# Nanobody mutations at a Csu type fimbrial protein surface

The site on this Csu type fimbrial protein from Collimonas poses a mixed chemical problem. Its strands and loops place valines, aromatic rings, a leucine and a proline among small polar residues and charged side chains. A binder has to cover the nonpolar patches while providing partners for the polar groups it buries.

Target sequence: MKYTPGYLSNAGVMAFATVAATALAASDKAAVKASVAANCTIVVVGELNFGALDQSSNESTATGSVFYWCTKGTPYTITLDNGENYDAGSAKRQMKQLGGPGLLPYQLSIDKESGIGNGLPVNARAVLSGTIFGHDIRSSVAADYVDNVTVTIEP

Starting nanobody, 124 residues: QVQLVESGGGLVQAGGSLRLSCAASRRTSSIYEMAWFRQAPGKEREFVAKINPRLGIITYGDSVKGRFTISRDNAEYLVYLQMDSLKPEDTAVYYCAAEDVNLAPPPEDEYDYWGQGTQVTVSS

Here is the predicted structure of the unmutated complex.
Amino acid sequence: MKYTPGYLSNAGVMAFATVAATALAASDKAAVKASVAANCTIVVVGELNFGALDQSSNESTATGSVFYWCTKGTPYTITLDNGENYDAGSAKRQMKQLGGPGLLPYQLSIDKESGIGNGLPVNARAVLSGTIFGHDIRSSVAADYVDNVTVTIEP
Amino acid sequence: QVQLVESGGGLVQAGGSLRLSCAASRRTSSIYEMAWFRQAPGKEREFVAKINPRLGIITYGDSVKGRFTISRDNAEYLVYLQMDSLKPEDTAVYYCAAEDVNLAPPPEDEYDYWGQGTQVTVSS
Repeated sequence: MKYTPGYLSNAGVMAFATVAATALAASDKAAVKASVAANCTIVVVGELNFGALDQSSNESTATGSVFYWCTKGTPYTITLDNGENYDAGSAKRQMKQLGGPGLLPYQLSIDKESGIGNGLPVNARAVLSGTIFGHDIRSSVAADYVDNVTVTIEP
Repeated sequence: QVQLVESGGGLVQAGGSLRLSCAASRRTSSIYEMAWFRQAPGKEREFVAKINPRLGIITYGDSVKGRFTISRDNAEYLVYLQMDSLKPEDTAVYYCAAEDVNLAPPPEDEYDYWGQGTQVTVSS
């Protein structure tokens, strides 16, 4: 814009000093950026403990919990592996005798396999349920039995 | 089996303070979260506060926010509820509850253990 000195030369000075109305405002934008990753965290996986097995029972059951969270609005899946002693022939998870060759079949399930994250502070809980059938109890040698199952949560 | 025992209830004047305690009958690392609930006669059970030591997260119900403080003693696995600026509306039986990583709650329940409750009465 070029300077124009004649704008204010007249005697009628009272009403027309609106020269400020011709000033150009300068503005521009500042970018403000952030991101929140879609993520899931397992806080803790509980132990399933069948305790002492009763050979006269039709079955034994145990439960444990998976406590986790995912970022708000994040779809997720939860999967279990087959454990460390899986028998492909029978398609069964098995516990293994401590210090010996014995195997004890069991069933394992989880009550949630998918969902949408609620974010913190809202925790989520999935329940693991295990079952040992009575005929497998009666076929097992007297021992302690263990297995390890990996729980995976994927966004 | 873990049992939860509340203590510290009683009668107090409006504007006064009480401190409730919740103790587990035995210490266990399997406790995930502990919470306080309350129930006044003829009303539904109301969430008051919870503390999750693994996540370091504390949450309050809207009706008590700013007046109540939940805390715990790490060495003893005790949970406290400090209640300040008490109102007649805070009159209720206060219950402690806990989640255990090695259990599942009954259907439609969120917590594995519940205490028997302690009465808090706030007179006007």

All structures here are computed, and each reported effect on binding is a prediction rather than a measurement. Numbering is sequential along each chain and follows no antibody scheme. Mutations are always in the nanobody, and each variant is made from the best design so far and compared with it.

## 1. Y32F

Y32, in CDR1, lies against target V43, V44, F67 and N123 and hydrogen-bonds to N123. Phenylalanine here ranks worse and is dropped. F32 keeps the nonpolar contacts but loses target N123, while binder R54 leaves target V43 and the salt bridge from binder E99 to target R125 disappears. The tyrosine hydroxyl probably helps position the ring and the surrounding interface.

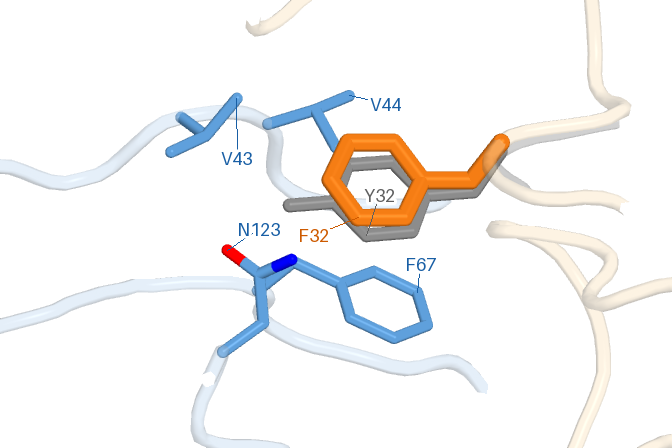
Y32F beside target V43, V44, F67 and N123, with the old side chain gray, the new one orange and target residues blue. In every panel, a dashed line is a polar contact in that particular model; the description keeps to bonds found in a majority of the models.

## 2. L103R

L103, in CDR3, hydrogen-bonds through its backbone to target S65 and R125. The arginine variant ranks worse, so leucine stays. R103 keeps those bonds, and binder A104 even gains a backbone hydrogen bond to target T63. The contacts do not explain the decline, though a positive charge near target R125 may be unfavorable.

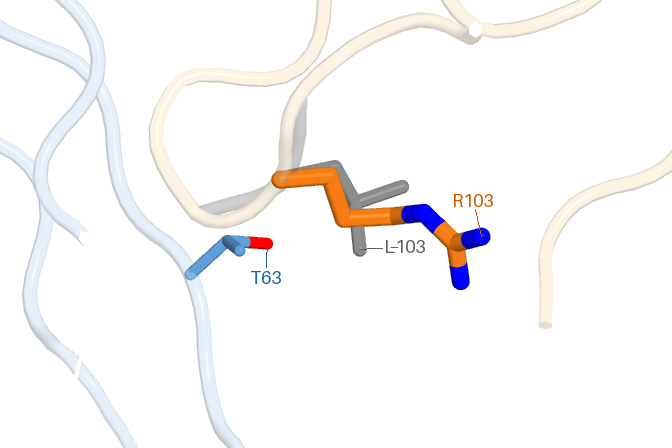
L103R near target T63.

## 3. V101F and A104D

In CDR3, V101 rests against target V44, G46 and F67 and forms a backbone-to-backbone hydrogen bond with target S65. A104 touches target T63 and V127. The double mutant ranks far worse and is set aside, with no reliable binding pose predicted. A ring may crowd position 101, or a carboxylate may sit poorly against target V127; this variant cannot separate the two.

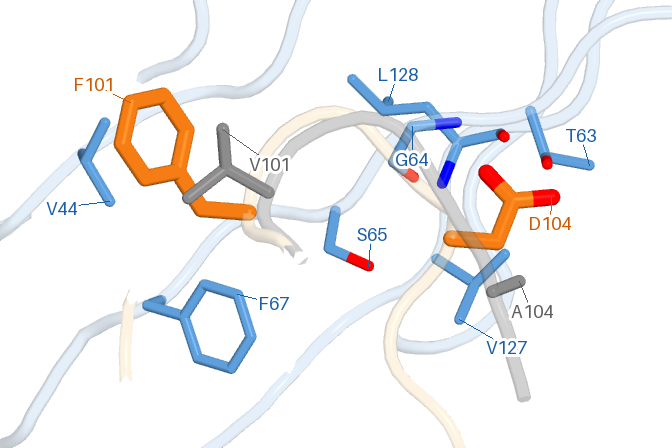
V101F and A104D, overlaid on the earlier design's pose, with target V44, T63, S65, F67 and V127.

## 4. I57L

I57, in CDR2, contacts target loop residues L120 and P121. Leucine leaves the ranking about the same and is not adopted. It meets the same residues, suggesting that this nonpolar patch is indifferent to where a side chain of this size branches.

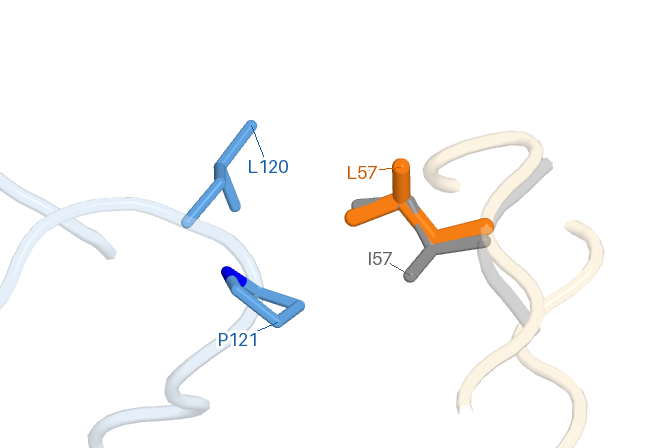
I57L beside target L120 and P121.

## 5. Y32F and V101F

Y32 and V101 both touch target V44 and F67, and Y32 also hydrogen-bonds to target N123. With phenylalanine at both positions, the design ranks far worse and is discarded. The model cannot place it with confidence. Y32F alone is less damaging, which suggests that the ring at 101 adds to the harm.

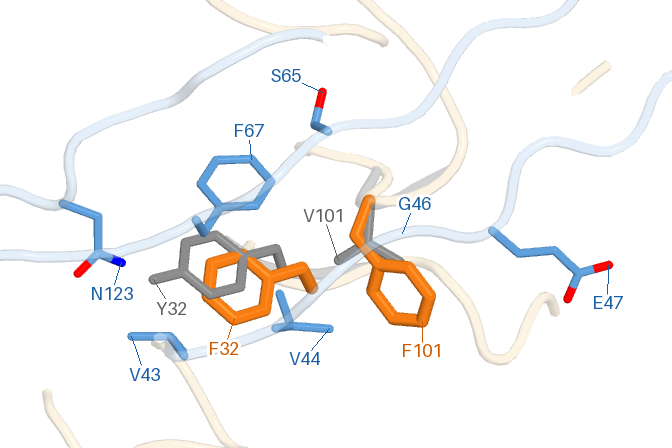
Y32F and V101F among target V43, V44, G46, S65, F67 and N123.

## 6. V101W

This mutation changes only the valine that fits against target V44, G46 and F67. It ranks far worse, so valine is retained. As with both V101F variants, no dependable pose emerges. The backbone bond to target S65 holds this residue close to the strand, probably leaving too little room for an aromatic side chain.

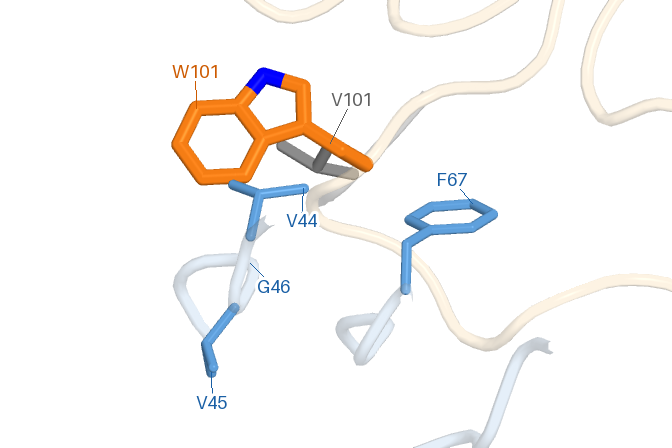
V101W, overlaid on the earlier design's pose, with target V44, V45, G46 and F67.

## 7. N52G and T59H

These CDR2 residues make only glancing contact, N52 with target N123 and T59 with target P121. Changing them together ranks far worse, and neither mutation is kept. The pose is uncertain, and such light contacts do not account for the loss. Glycine might loosen the loop or histidine might crowd it.

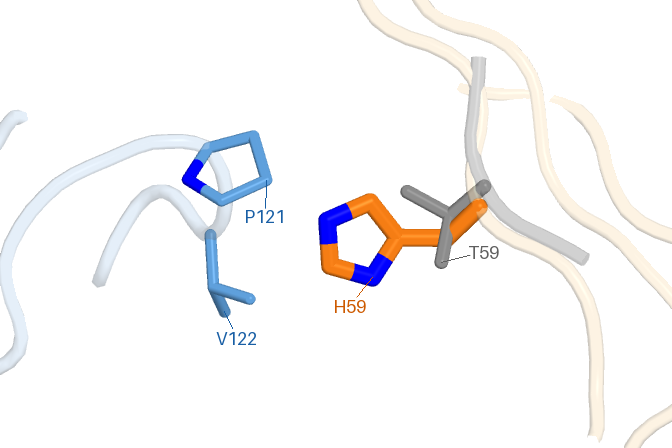
T59H near target P121 and V122.

## 8. L55E and I57E

In CDR2, L55 touches target V43, while I57 covers target L120 and P121. The glutamate pair ranks far worse and is abandoned. No trustworthy pose is found. These nonpolar partners cannot repay the cost of stripping water from a carboxylate, a plausible cause, although the share of each mutation is unknown.

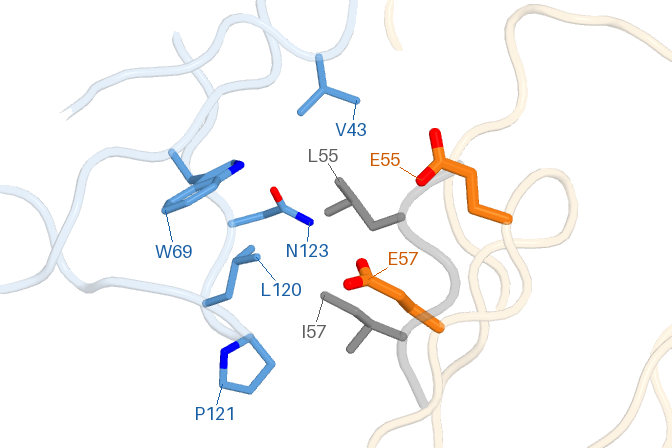
L55E and I57E, overlaid on the earlier design's pose, with target V43, W69, L120, P121 and N123.

## 9. R54Y and D112N

R54, in CDR2, lies across target V43 and V44, and D112, in CDR3, forms a salt bridge with target R125. The variant ranks better and becomes the best design so far. Y54 covers the same valines, and N112 holds target R125 through a hydrogen bond. Binder A104 gains a backbone hydrogen bond to target T63, and binder P105 reaches target V127. An aromatic ring plausibly suits the valines better than arginine does, but neither mutation is tested alone.

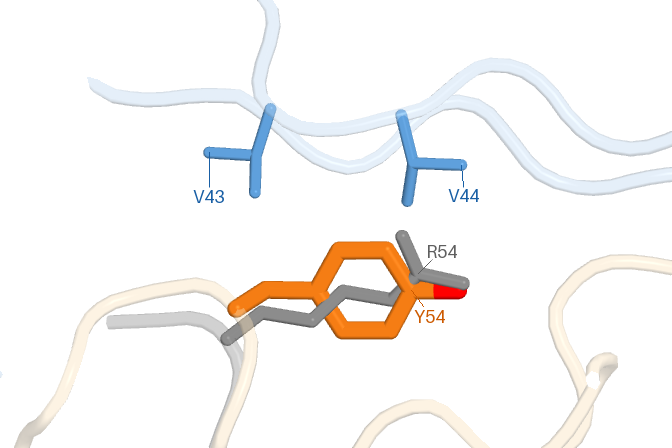
R54Y beside target V43 and V44.

## 10. A104Y

A104 now contacts target T63 and V127, with its backbone hydrogen-bonded to T63. Tyrosine ranks far worse, and alanine remains. The model settles on no clear pose. The loop probably runs too close to the target strands to admit a large side chain, which would also fit the earlier variant containing A104D.

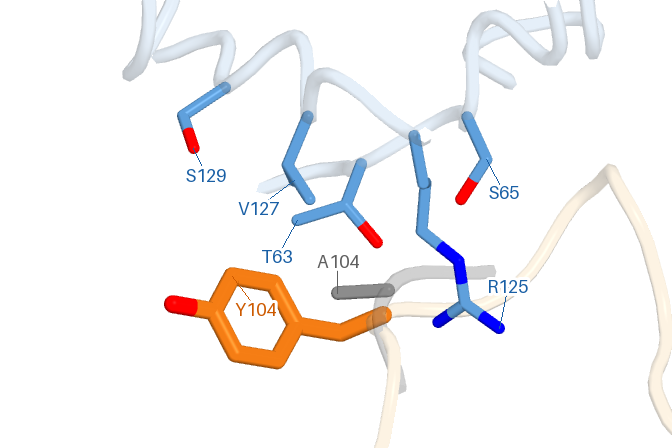
A104Y among target T63, S65, R125, V127 and S129.

## 11. I57F

Here I57, still against target L120 and P121, becomes aromatic. This design ranks better and is carried forward with Y54 and N112. F57 keeps the same partners while its neighbors adjust. Binder N52 gains a hydrogen bond to target N123, Y54 trades target V44 for contact and a hydrogen bond with target W69, and L55 leaves target V43. The broad ring may cover the leucine and proline more fully than an aliphatic side chain does, reseating CDR2.

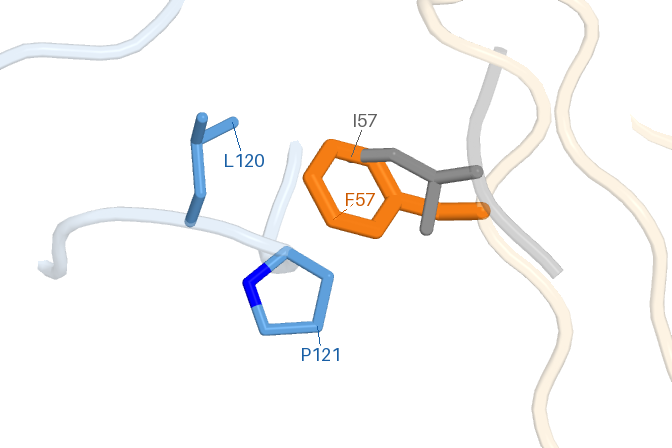
I57F beside target L120 and P121.

## 12. L103A and N112D

L103 binds target S65 and R125 through its backbone, and N112 hydrogen-bonds to target R125. The ranking is essentially unchanged, so the best design so far stands. A103 preserves the backbone bonds and D112 restores the salt bridge, while binder A104 loses its hydrogen bond to target T63 and P105 leaves target V127. Unless the mutations offset each other, the leucine side chain contributes little and either residue serves at 112. That would point to R54Y as the source of the gain in variant 9, without proving it.

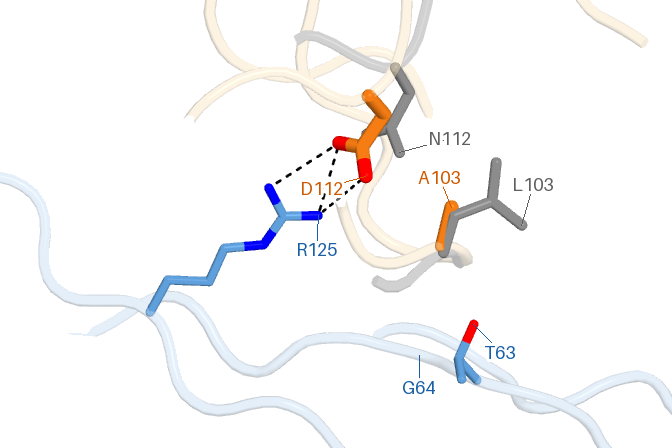
L103A and N112D near target T63, G64 and R125.

## 13. D100W and N112Q

Both CDR3 residues hydrogen-bond to target R125, D100 through its backbone. The resulting design ranks far worse and is not kept. Its placement on the target is unreliable. Tryptophan's bulk or glutamine's extra length could disturb the groups gathered around the arginine.

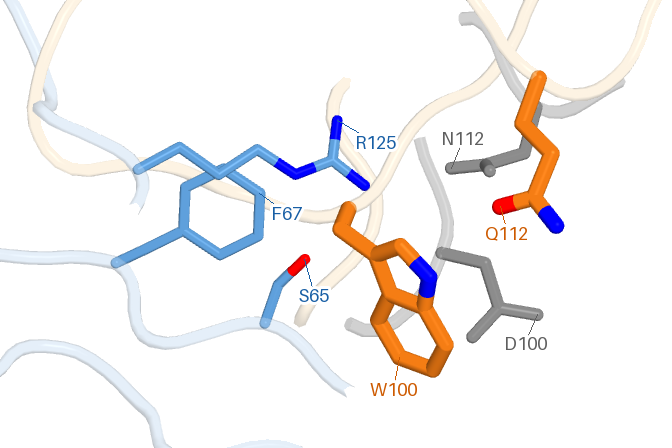
D100W and N112Q, overlaid on the earlier design's pose, with target S65, F67 and R125.

## 14. Y32G

This mutation removes the side chain that spans target V43, V44 and F67 and hydrogen-bonds to target N123. The glycine variant ranks far worse and is rejected. G32 makes no lasting contact, binder N52 loses its bond to target N123, and Y54 shifts from target W69 back to V44. The tyrosine appears both to cover the nonpolar patch and to support CDR2.

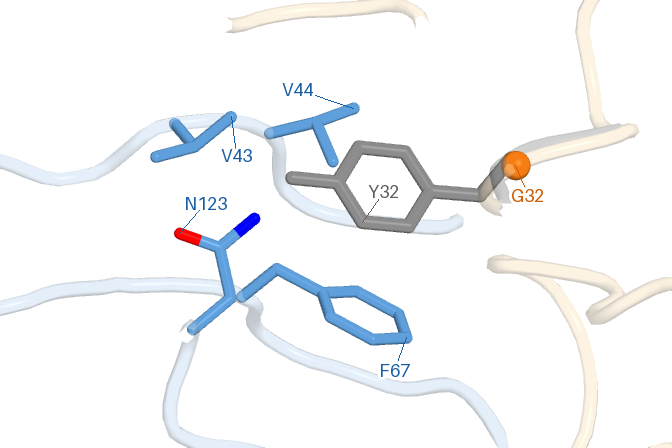
Y32G beside target V43, V44, F67 and N123.

## 15. Y32F

Y32, with the same contacts, again becomes phenylalanine, now in the design carrying Y54, F57 and N112. This time it ranks far worse, and tyrosine stays. F32 touches target V43, V44, F67 and N123 but lacks the hydrogen bond. Binder Y54 loses target W69 and L120 and returns to V44. Since the ring is preserved, the hydroxyl seems to help hold the CDR2 arrangement in place.

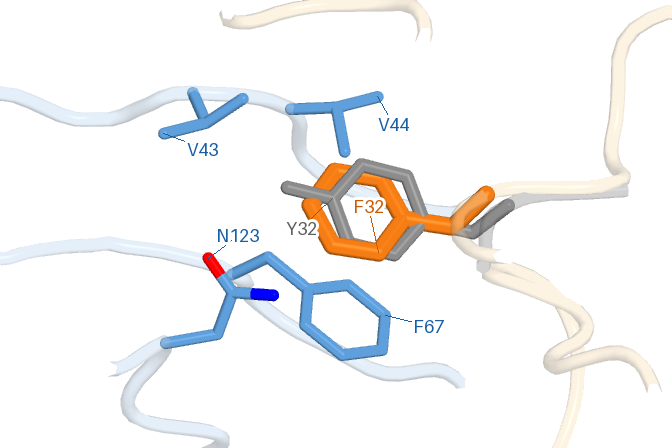
Y32F beside target V43, V44, F67 and N123.

## 16. F57R and D100E

F57 covers target L120 and P121, and the backbone of D100 hydrogen-bonds to target R125. Together the mutations rank far worse and are left behind. The prediction offers no credible pose. As in the variant containing I57E, a charge faces a nonpolar patch, but the longer side chain at 100 may also contribute.

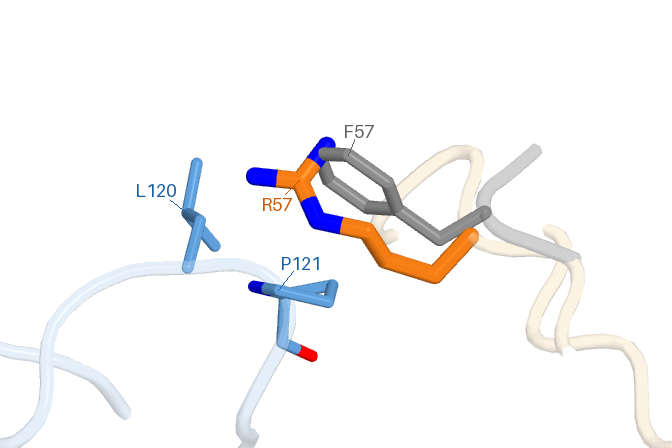
F57R, overlaid on the earlier design's pose, with target L120 and P121.

## 17. P105I

P105, in CDR3, rests against target R125 and V127. With isoleucine the design ranks far worse, so proline is kept. I105 touches only R125. Binder D100 and L103 lose their backbone bonds to that arginine, and binder N52 loses its bond to target N123. Proline's constrained ring probably keeps CDR3 in the shape that presents its backbone to the target.

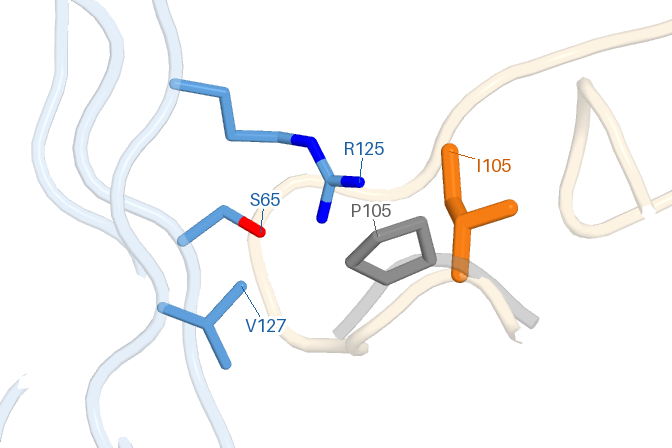
P105I near target S65, R125 and V127.

## What the predictions favor

The best design overall is variant 11, carrying R54Y, I57F and D112N. It ranks better than the starting nanobody, and its interface is predicted with confidence.

Final sequence: QVQLVESGGGLVQAGGSLRLSCAASRRTSSIYEMAWFRQAPGKEREFVAKINPYLGFITYGDSVKGRFTISRDNAEYLVYLQMDSLKPEDTAVYYCAAEDVNLAPPPEDEYNYWGQGTQVTVSS

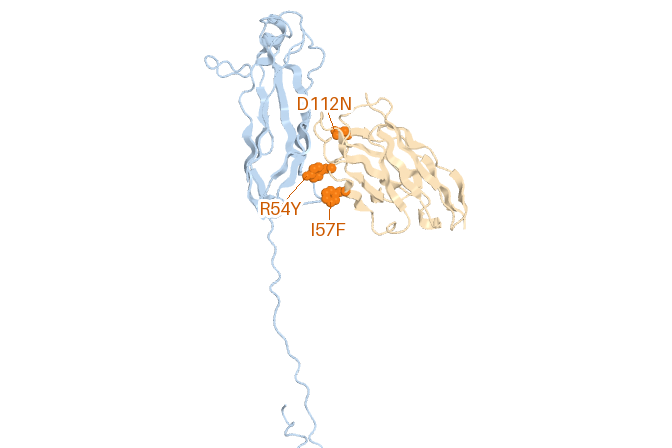
The final complex, with the target pale blue, the binder pale orange and side chains that differ from the start as orange spheres.

The predictions favor aromatic coverage of the target's nonpolar surface, anchored by hydrogen bonds. Binder Y32 covers target V43, V44 and F67 and bonds to target N123, as does binder N52. Binder Y54 meets target V43, W69 and L120, and F57 covers target L120 and P121.

Along the target strands, they favor a compact CDR3: valine at 101, alanine at 104 and proline at 105. This loop offers backbone hydrogen bonds to target T63, S65 and R125. The arginine is held by the backbones of binder D100, L103 and E110, a salt bridge from E99, and either asparagine or aspartate at 112.

The predictions argue against removing the hydroxyl at binder position 32, putting aromatic bulk at 101 or 104, placing arginine at 103, or exchanging P105 for isoleucine. Charges at 55 and 57 and larger residues at 100 also look unfavorable, although that evidence comes only from paired mutations.